Engineer: An arginine sits just ahead of a strand on our target, a Helicobacter uracil-DNA glycosylase-like domain-containing protein. How does our 84-residue minibinder meet it?

Target: MERLLGETYTNTNLDKPQNKPLNKQVYEGIENCNLCKRHQNSKPVIGLFNPTSKLTFITLTPMLDSQLNFLNNLKAAMLESIIQKVFNCPLKDCSILSLLKCDSNSLNLEEEINACLFHLTWQLDNSASKVIVVFGEILPKRLLNLSKEESFGRIVSLKTKHFLSTHALEDMLKNPTLKKEALAHFKIALQFLNQS

Starting binder: NRRLKNEPSGLLMVMRDGDITVEVRFERRGGRSYLKLRASDANLIMLQLIPIPEDVRTEEDLAEFAEEAAREMLREFRELRRRL

The two are predicted to dock like this:
Amino acid sequence: MERLLGETYTNTNLDKPQNKPLNKQVYEGIENCNLCKRHQNSKPVIGLFNPTSKLTFITLTPMLDSQLNFLNNLKAAMLESIIQKVFNCPLKDCSILSLLKCDSNSLNLEEEINACLFHLTWQLDNSASKVIVVFGEILPKRLLNLSKEESFGRIVSLKTKHFLSTHALEDMLKNPTLKKEALAHFKIALQFLNQS
Amino acid sequence: NRRLKNEPSGLLMVMRDGDITVEVRFERRGGRSYLKLRASDANLIMLQLIPIPEDVRTEEDLAEFAEEAAREMLREFRELRRRL
Repeated sequence: MERLLGETYTNTNLDKPQNKPLNKQVYEGIENCNLCKRHQNSKPVIGLFNPTSKLTFITLTPMLDSQLNFLNNLKAAMLESIIQKVFNCPLKDCSILSLLKCDSNSLNLEEEINACLFHLTWQLDNSASKVIVVFGEILPKRLLNLSKEESFGRIVSLKTKHFLSTHALEDMLKNPTLKKEALAHFKIALQFLNQS
Repeated sequence: NRRLKNEPSGLLMVMRDGDITVEVRFERRGGRSYLKLRASDANLIMLQLIPIPEDVRTEEDLAEFAEEAAREMLREFRELRRRL
């Protein structure tokens, strides 16, 4: 089967199933989602979804619990610090989403992403966000068909949405050089956000 | 190679203007045909997917449609870049 190379996200007058209230499937179906084996050890988390906000942060796995508190781990703490200190953004003014909605260990990451990605693409399609900050190389590959070499530190514009991809949070925790690079990337995203 | 040939890769044209490159590719999805456009420089990538009108039937029509789409994308890219 041919891999989906970002075509499910593109919103450029494609024939796609937007005529139905698919927002309801993302919200109503996600608690009982069993499309992959990750649900066996964790309930799915929709994330902080503020569809009118101009700024969205996306990670591979959830950074929030079902009550919208940041998880008690180093990655979630780093993300919270980035949002508060670098973007100076209150939580009511942004979205915090993940590609994989269940916070569990992967058995087969590619299959899990294939099964789960549509939740994120529907959230993005139903969001007014203009600037989207993405952590790690998996999302630009799956959403935009761009490698990290092509995408990291560059603004990638797709219609009204502008993606800035950077290093995964876990990589920044391991390597301070990558954290410094990511800080430069965030400044680019912030500059773009302030000009739009 | 700015002119169309229906290659296995789907690349129809590459347009260059200084440090900007615009690539136009043909893609078929669910029985419908599209142009996939990418404009880029060192700091910015712009992506677009445009349905090909049903009245575009010949290779000459497709080449004209692709070239017009590429020129429009180049204009949009320059405008966006100016604001960065």

Analyst: That is target Arg154, which hydrogen-bonds to the backbone of binder Asp41 and Ala42. Binder residues 43 to 47 then pair with target Ile155 to Ser157, while the binder's last helix rests against target Phe192. All structures and binding effects here are computed, not measured.

Engineer: The starting binder is our baseline. Would phenylalanine in place of Leu44 and valine in place of Ile45 bind more weakly or more strongly?

Analyst: More weakly, by prediction. Phe44 keeps target Ile155 and adds Phe192, but the shorter Val45 loses side-chain packing on target Leu146 and Arg154. That loss may outweigh the gain.

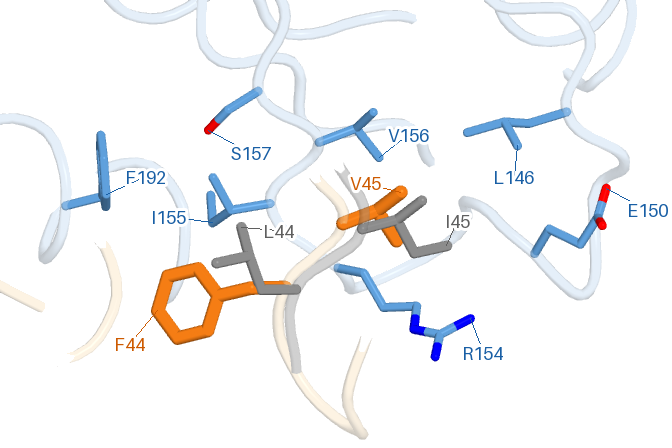
Valine in place of Ile45 and phenylalanine in place of Leu44 near target Ile155 and Val156, with old side chains gray, new ones orange and target residues blue. Each close-up shows one of several predicted models, with close polar atoms joined by dashes; some don't hold up in repeat predictions, and the text doesn't count them.

Engineer: Should I prioritize valine in place of Leu47, aspartate in place of Leu49 and phenylalanine in place of Leu84?

Analyst: No, predicted binding falls. The pose shifts, and Val47 trades target Leu144 and Val156 for Leu158, perhaps leaving that hydrophobic patch underfilled. Asp49 gains a hydrogen bond to target Thr10, while Phe84 loses the backbone bond to target Gln191.

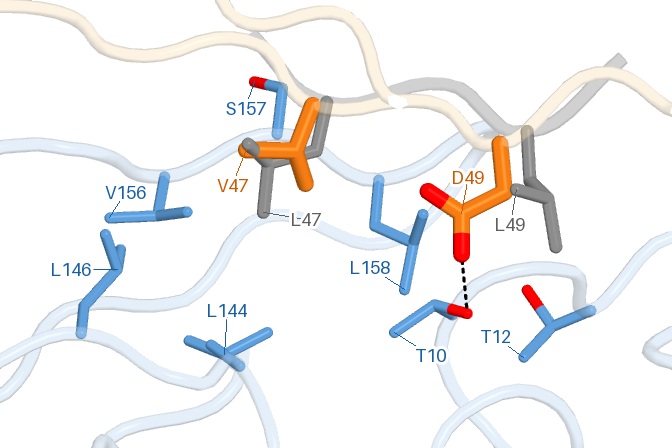
Valine in place of Leu47 and aspartate in place of Leu49, with target Thr10, Leu144 and Val156.

Engineer: Claim: serine in place of Met46, methionine in place of Gln48 and histidine in place of Leu49 make a better binder. Agree?

Analyst: Disagree; it is predicted to bind worse. Position 46 still only grazes target Ser157, position 48 stays clear, and His49 gains packing on target Tyr9. The pose moves, but these contacts don't explain the decline.

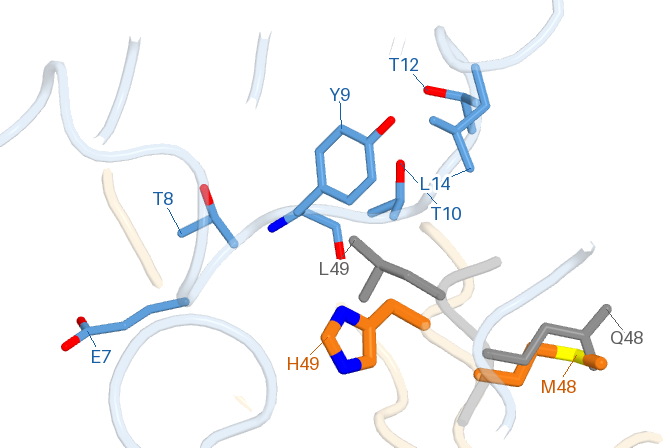
Histidine in place of Leu49 and methionine in place of Gln48, near target Tyr9.

Engineer: Is the interaction reinforced by glutamate in place of Ser40, lysine in place of Leu80 and histidine in place of Arg83?

Analyst: No, it is expected to stay about the same. Glu40 forms a salt bridge with target Arg154, and His83 keeps the backbone bond to target Gln195. Lys80 hydrogen-bonds to target His162 but leaves Phe192, so polar gains may offset lost hydrophobic packing. The baseline stays.

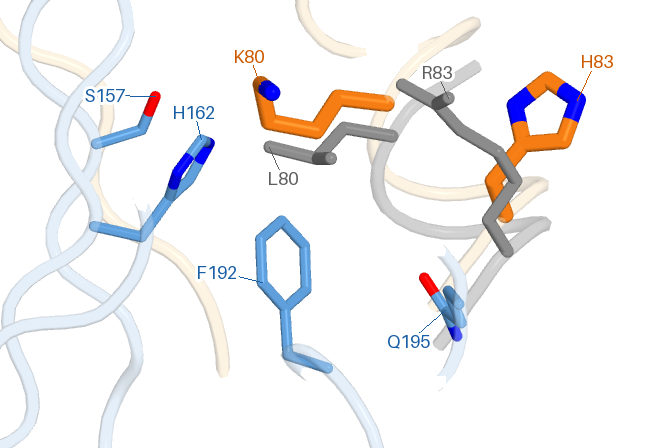
Lysine in place of Leu80 and histidine in place of Arg83, with target His162, Phe192 and Gln195.

Engineer: Suppose we put leucine in place of Ile45, proline in place of Met46 and lysine in place of Gln48. An upgrade?

Analyst: No, a large predicted downgrade, with no reliable placement on the target. Proline is my suspect: it lacks a backbone NH and could distort the strand between Ile45 and Leu47, which both bond to target Ser157.

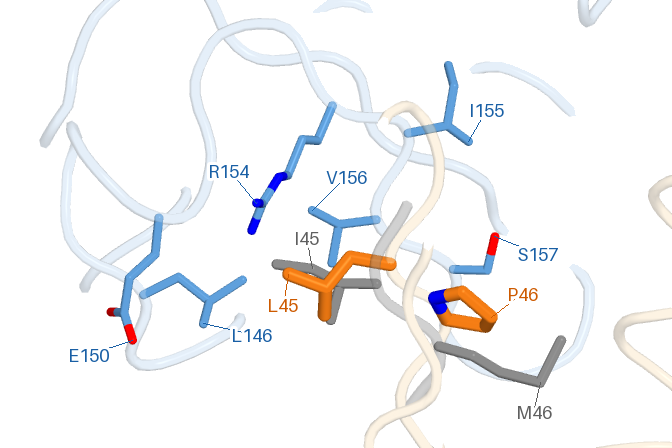
Leucine in place of Ile45 and proline in place of Met46, beside target Ile155 to Ser157.

Engineer: Would lysine in place of Arg83 and arginine in place of Leu84 bind more weakly or more strongly?

Analyst: More weakly, the prediction says. Both positions lose their backbone hydrogen bonds, to target Gln195 and Gln191 respectively. Arg84 still lies against target Phe192, though a charged side chain may suit that surface less well.

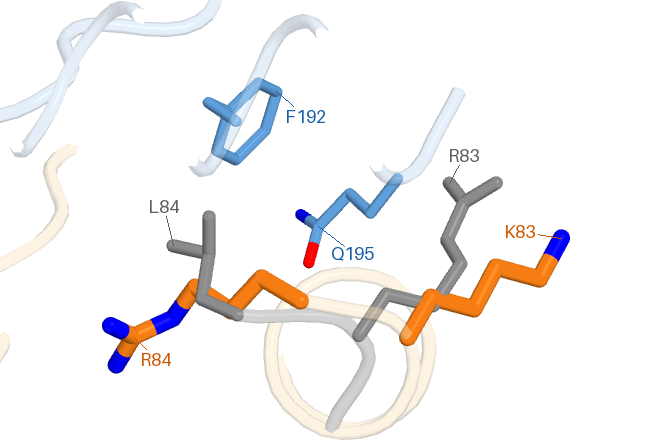
Arginine in place of Leu84 and lysine in place of Arg83, with target Phe192 and Gln195.

Engineer: Is a design with alanine in place of Lys36 and tyrosines in place of Asp41 and Pro51 worth prioritizing?

Analyst: No, computed binding drops. Tyr51 gains contact with target Leu4 and a hydrogen bond to Glu7, but Tyr41 loses the backbone bond to target Arg154, and Ala36 gives up faint contacts. No single cause stands out.

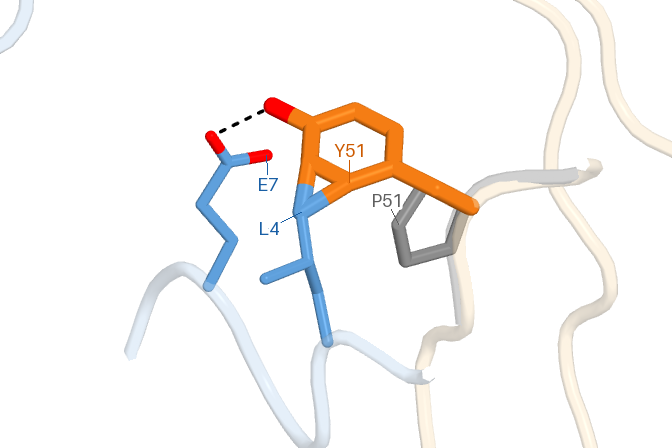
Tyrosine in place of Pro51 near target Leu4 and Glu7, with the old binder laid onto the new pose.

Engineer: Claim: glutamate in place of Gly10, phenylalanine in place of Tyr34 and leucine in place of Met46 improve binding. Agree?

Analyst: Disagree; they are modelled as about equal to the baseline, which stays. Binder positions 10 and 34 have no lasting target contact before or after. Leu46 settles against target Ser157, while packing on target Glu7 and His162 slips elsewhere.

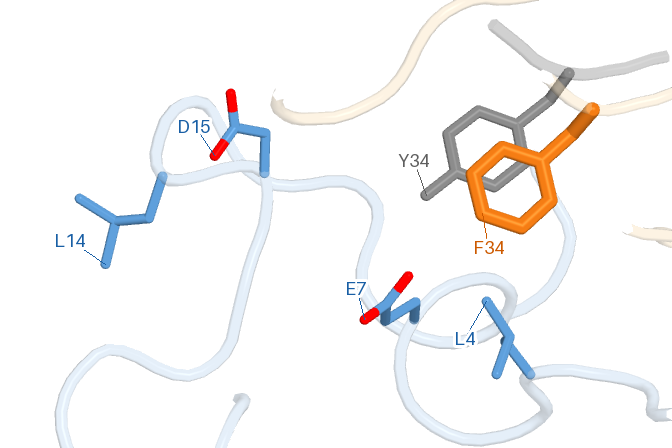
Phenylalanine in place of Tyr34, with target Leu4, Glu7 and Leu14.

Engineer: Would asparagine in place of Arg32, glutamate in place of Ala42 and arginine in place of Ile45 reinforce the interaction?

Analyst: No, they are predicted to undermine it badly, leaving no dependable pose. Ile45 lies against target Leu146, Val156 and Arg154, so arginine there would plausibly push charge into a hydrophobic spot beside a like charge.

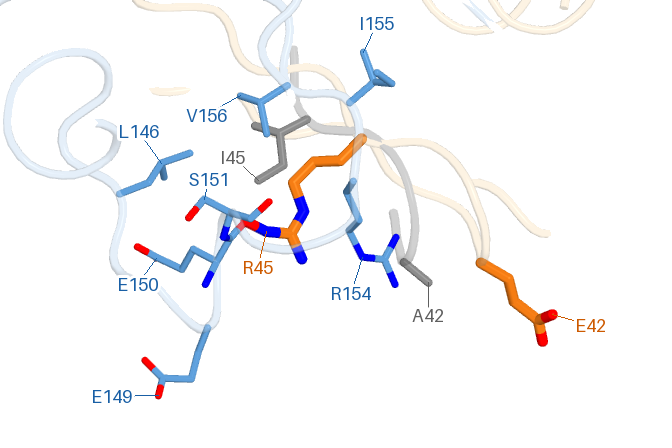
Arginine in place of Ile45 and glutamate in place of Ala42, near target Leu146, Arg154 and Val156.

Engineer: Would leucine in place of Gln48 and serine in place of Leu84 be an upgrade?

Analyst: No, a predicted downgrade. Leu48 only brushes target Leu4 and Leu5. Ser84 still touches target Phe192, but binder Leu80 loses that ring and Ala42 loses its bond to target Arg154. Serine may offer too little hydrophobic surface.

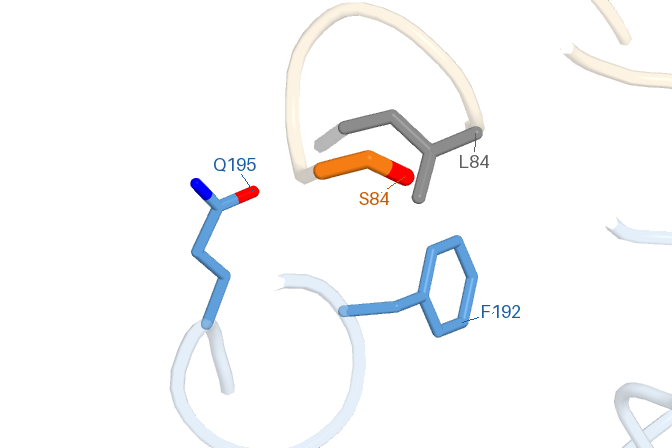
Serine in place of Leu84, with target Phe192 and Gln195.

Engineer: With asparagine in place of Asp41 and valine in place of Leu84, is binding weaker or stronger?

Analyst: Stronger, by prediction, so this becomes the baseline. The pose shifts, and Val84 touches target Ile155 as well as Phe192. Backbone bonds from positions 41, 83 and 84 disappear, suggesting that compact hydrophobic fit matters more, though neither substitution is tested alone.

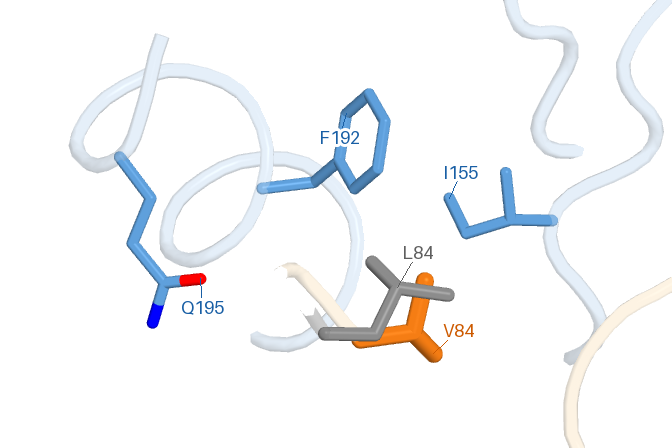
Valine in place of Leu84, with target Ile155, Phe192 and Gln195.

Engineer: On that baseline, should I prioritize leucine in place of Ile45 and methionine in place of Leu49?

Analyst: No, expected binding falls. In a shifted pose, Leu45 keeps its strand bonds and adds target Leu146, while Met49 reaches target Glu7. The contacts don't account for this; isoleucine's greater preference for strands might.

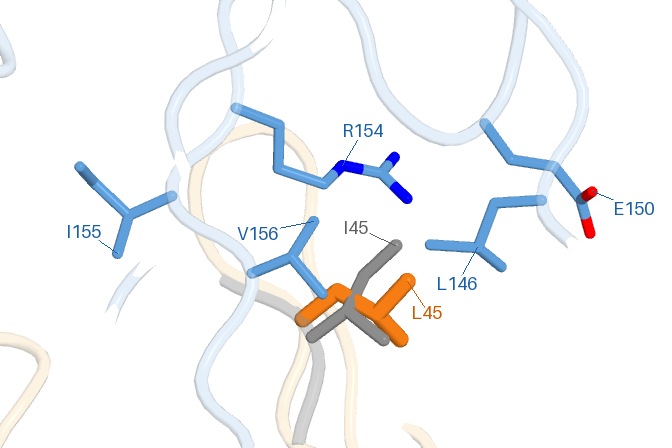
Leucine in place of Ile45, with target Leu146, Arg154 and Val156.

Engineer: Claim: histidine in place of Tyr34 and leucine in place of Arg38 give a better binder. Agree?

Analyst: Disagree; predicted binding is far worse. Tyr34 gives up only a faint touch on target Leu14, but Leu38 cannot form the salt bridge with target Glu150. That bridge probably matters, despite placing Arg38 near the like-charged target Arg154.

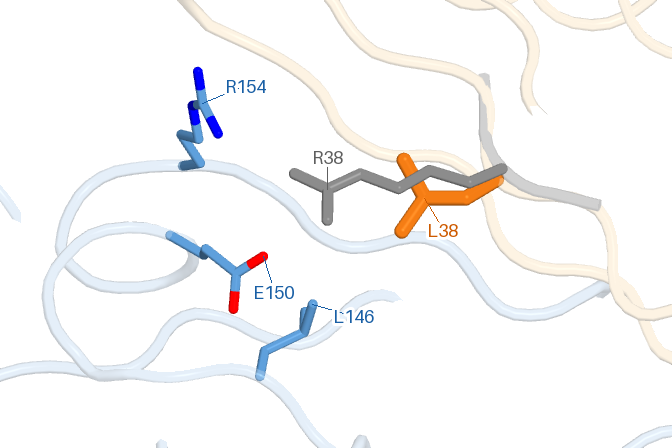
Leucine in place of Arg38, with target Leu146, Glu150 and Arg154.

Engineer: Do leucine in place of Ala42 and proline in place of Leu44 reinforce the interaction?

Analyst: No, the prediction is a severe loss, without a trustworthy pose. In the baseline, Ala42 bonds to target Arg154 and Leu44 covers target Ile155. Proline could bend the pairing strand, and a bulkier residue 42 could crowd the loop.

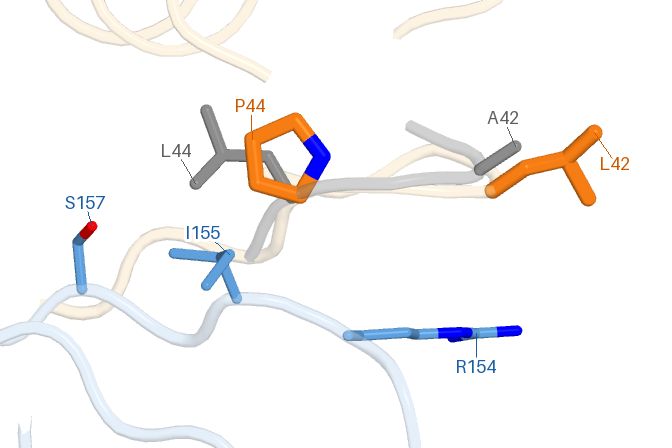
Proline in place of Leu44 and leucine in place of Ala42, near target Arg154 and Ile155.

Engineer: Suppose we put tyrosine in place of Ile45, proline in place of Leu47 and lysine in place of Arg83. An upgrade?

Analyst: No, a steep predicted downgrade. In a shifted pose, Pro47 loses the backbone bond to target Ser157 and packing on Leu144, probably fraying the strand pairing. Tyr45 keeps its backbone bonds but leaves target Arg154, and Lys83 loses a hydrogen bond to target Ser196.

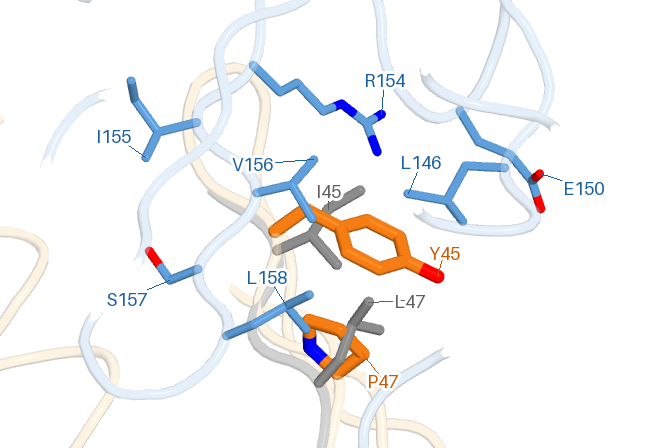
Tyrosine in place of Ile45 and proline in place of Leu47, along target Arg154 to Leu158.

Engineer: Would glutamine in place of Asn43 and proline in place of Leu80 bind more weakly or more strongly?

Analyst: Far more weakly, as modelled. Gln43 keeps the backbone bond to target Ile155, but Pro80 abandons target His162 and Phe192. Binder Arg83 and Val84 also lose packing, consistent with proline disrupting the helix.

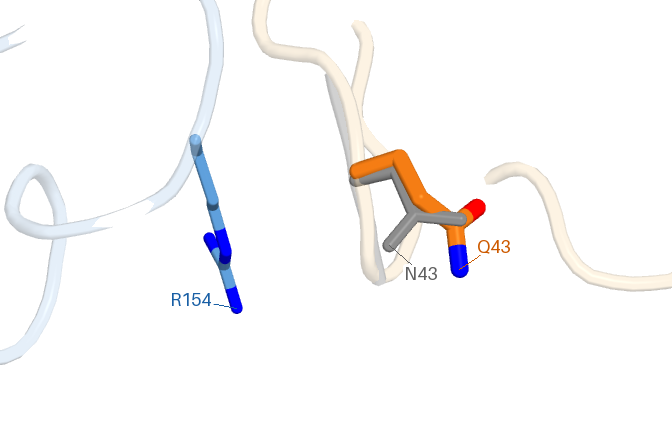
Glutamine in place of Asn43, near target Arg154.

Engineer: Should I prioritize arginines in place of Gly30 and Asn43, with leucine in place of Pro51?

Analyst: Yes, predicted binding rises, making this the baseline. Arg43 keeps the backbone bond to target Ile155, Arg30 grazes target Leu14, and Leu51 makes no lasting contact. The pose shifts and binder Ile50 meets target Met1, but these contacts don't single out a responsible substitution.

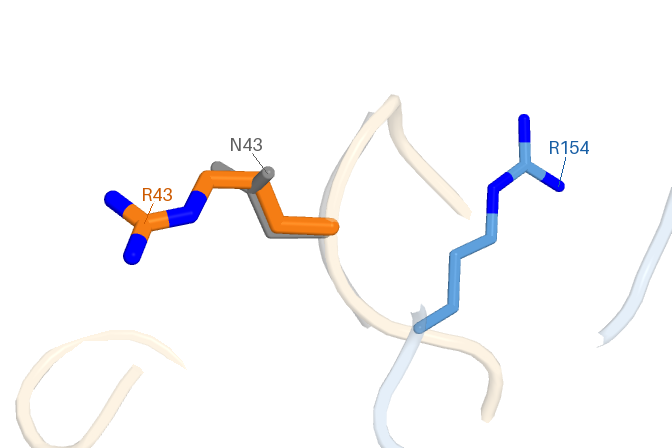
Arginine in place of Asn43, near target Arg154.

Engineer: Which design is best overall?

Analyst: That last one, predicted to bind better than the start, with a confidently modelled interface. It carries the substitutions Arg30, Asn41, Arg43, Leu51 and Val84.

Final binder: NRRLKNEPSGLLMVMRDGDITVEVRFERRRGRSYLKLRASNARLIMLQLILIPEDVRTEEDLAEFAEEAAREMLREFRELRRRV

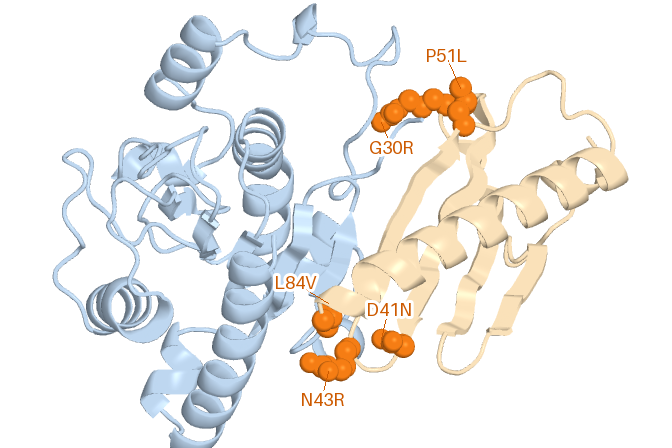
The final complex, with the target pale blue, the binder pale orange and side chains that differ from the start as orange spheres.

Engineer: What does this target want from a binder?

Analyst: The predictions favor an unbroken strand pairing with target Ile155 and Ser157 through the backbone of binder positions 43, 45 and 47. Around it they favor hydrophobic side chains: Leu44 on target Ile155, Ile45 on Val156, and Leu47 on Leu144 and Val156. They also favor binder Arg38 opposite target Glu150, and Leu80 with a compact Val84 against target Phe192.

They disfavor proline in the pairing strand or contacting helix, losing the positive charge at 38, and replacing Ile45, especially with a charged residue. Extra contacts near the target's N-terminus do not reliably help. Since substitutions always come in groups, each preference remains an inference.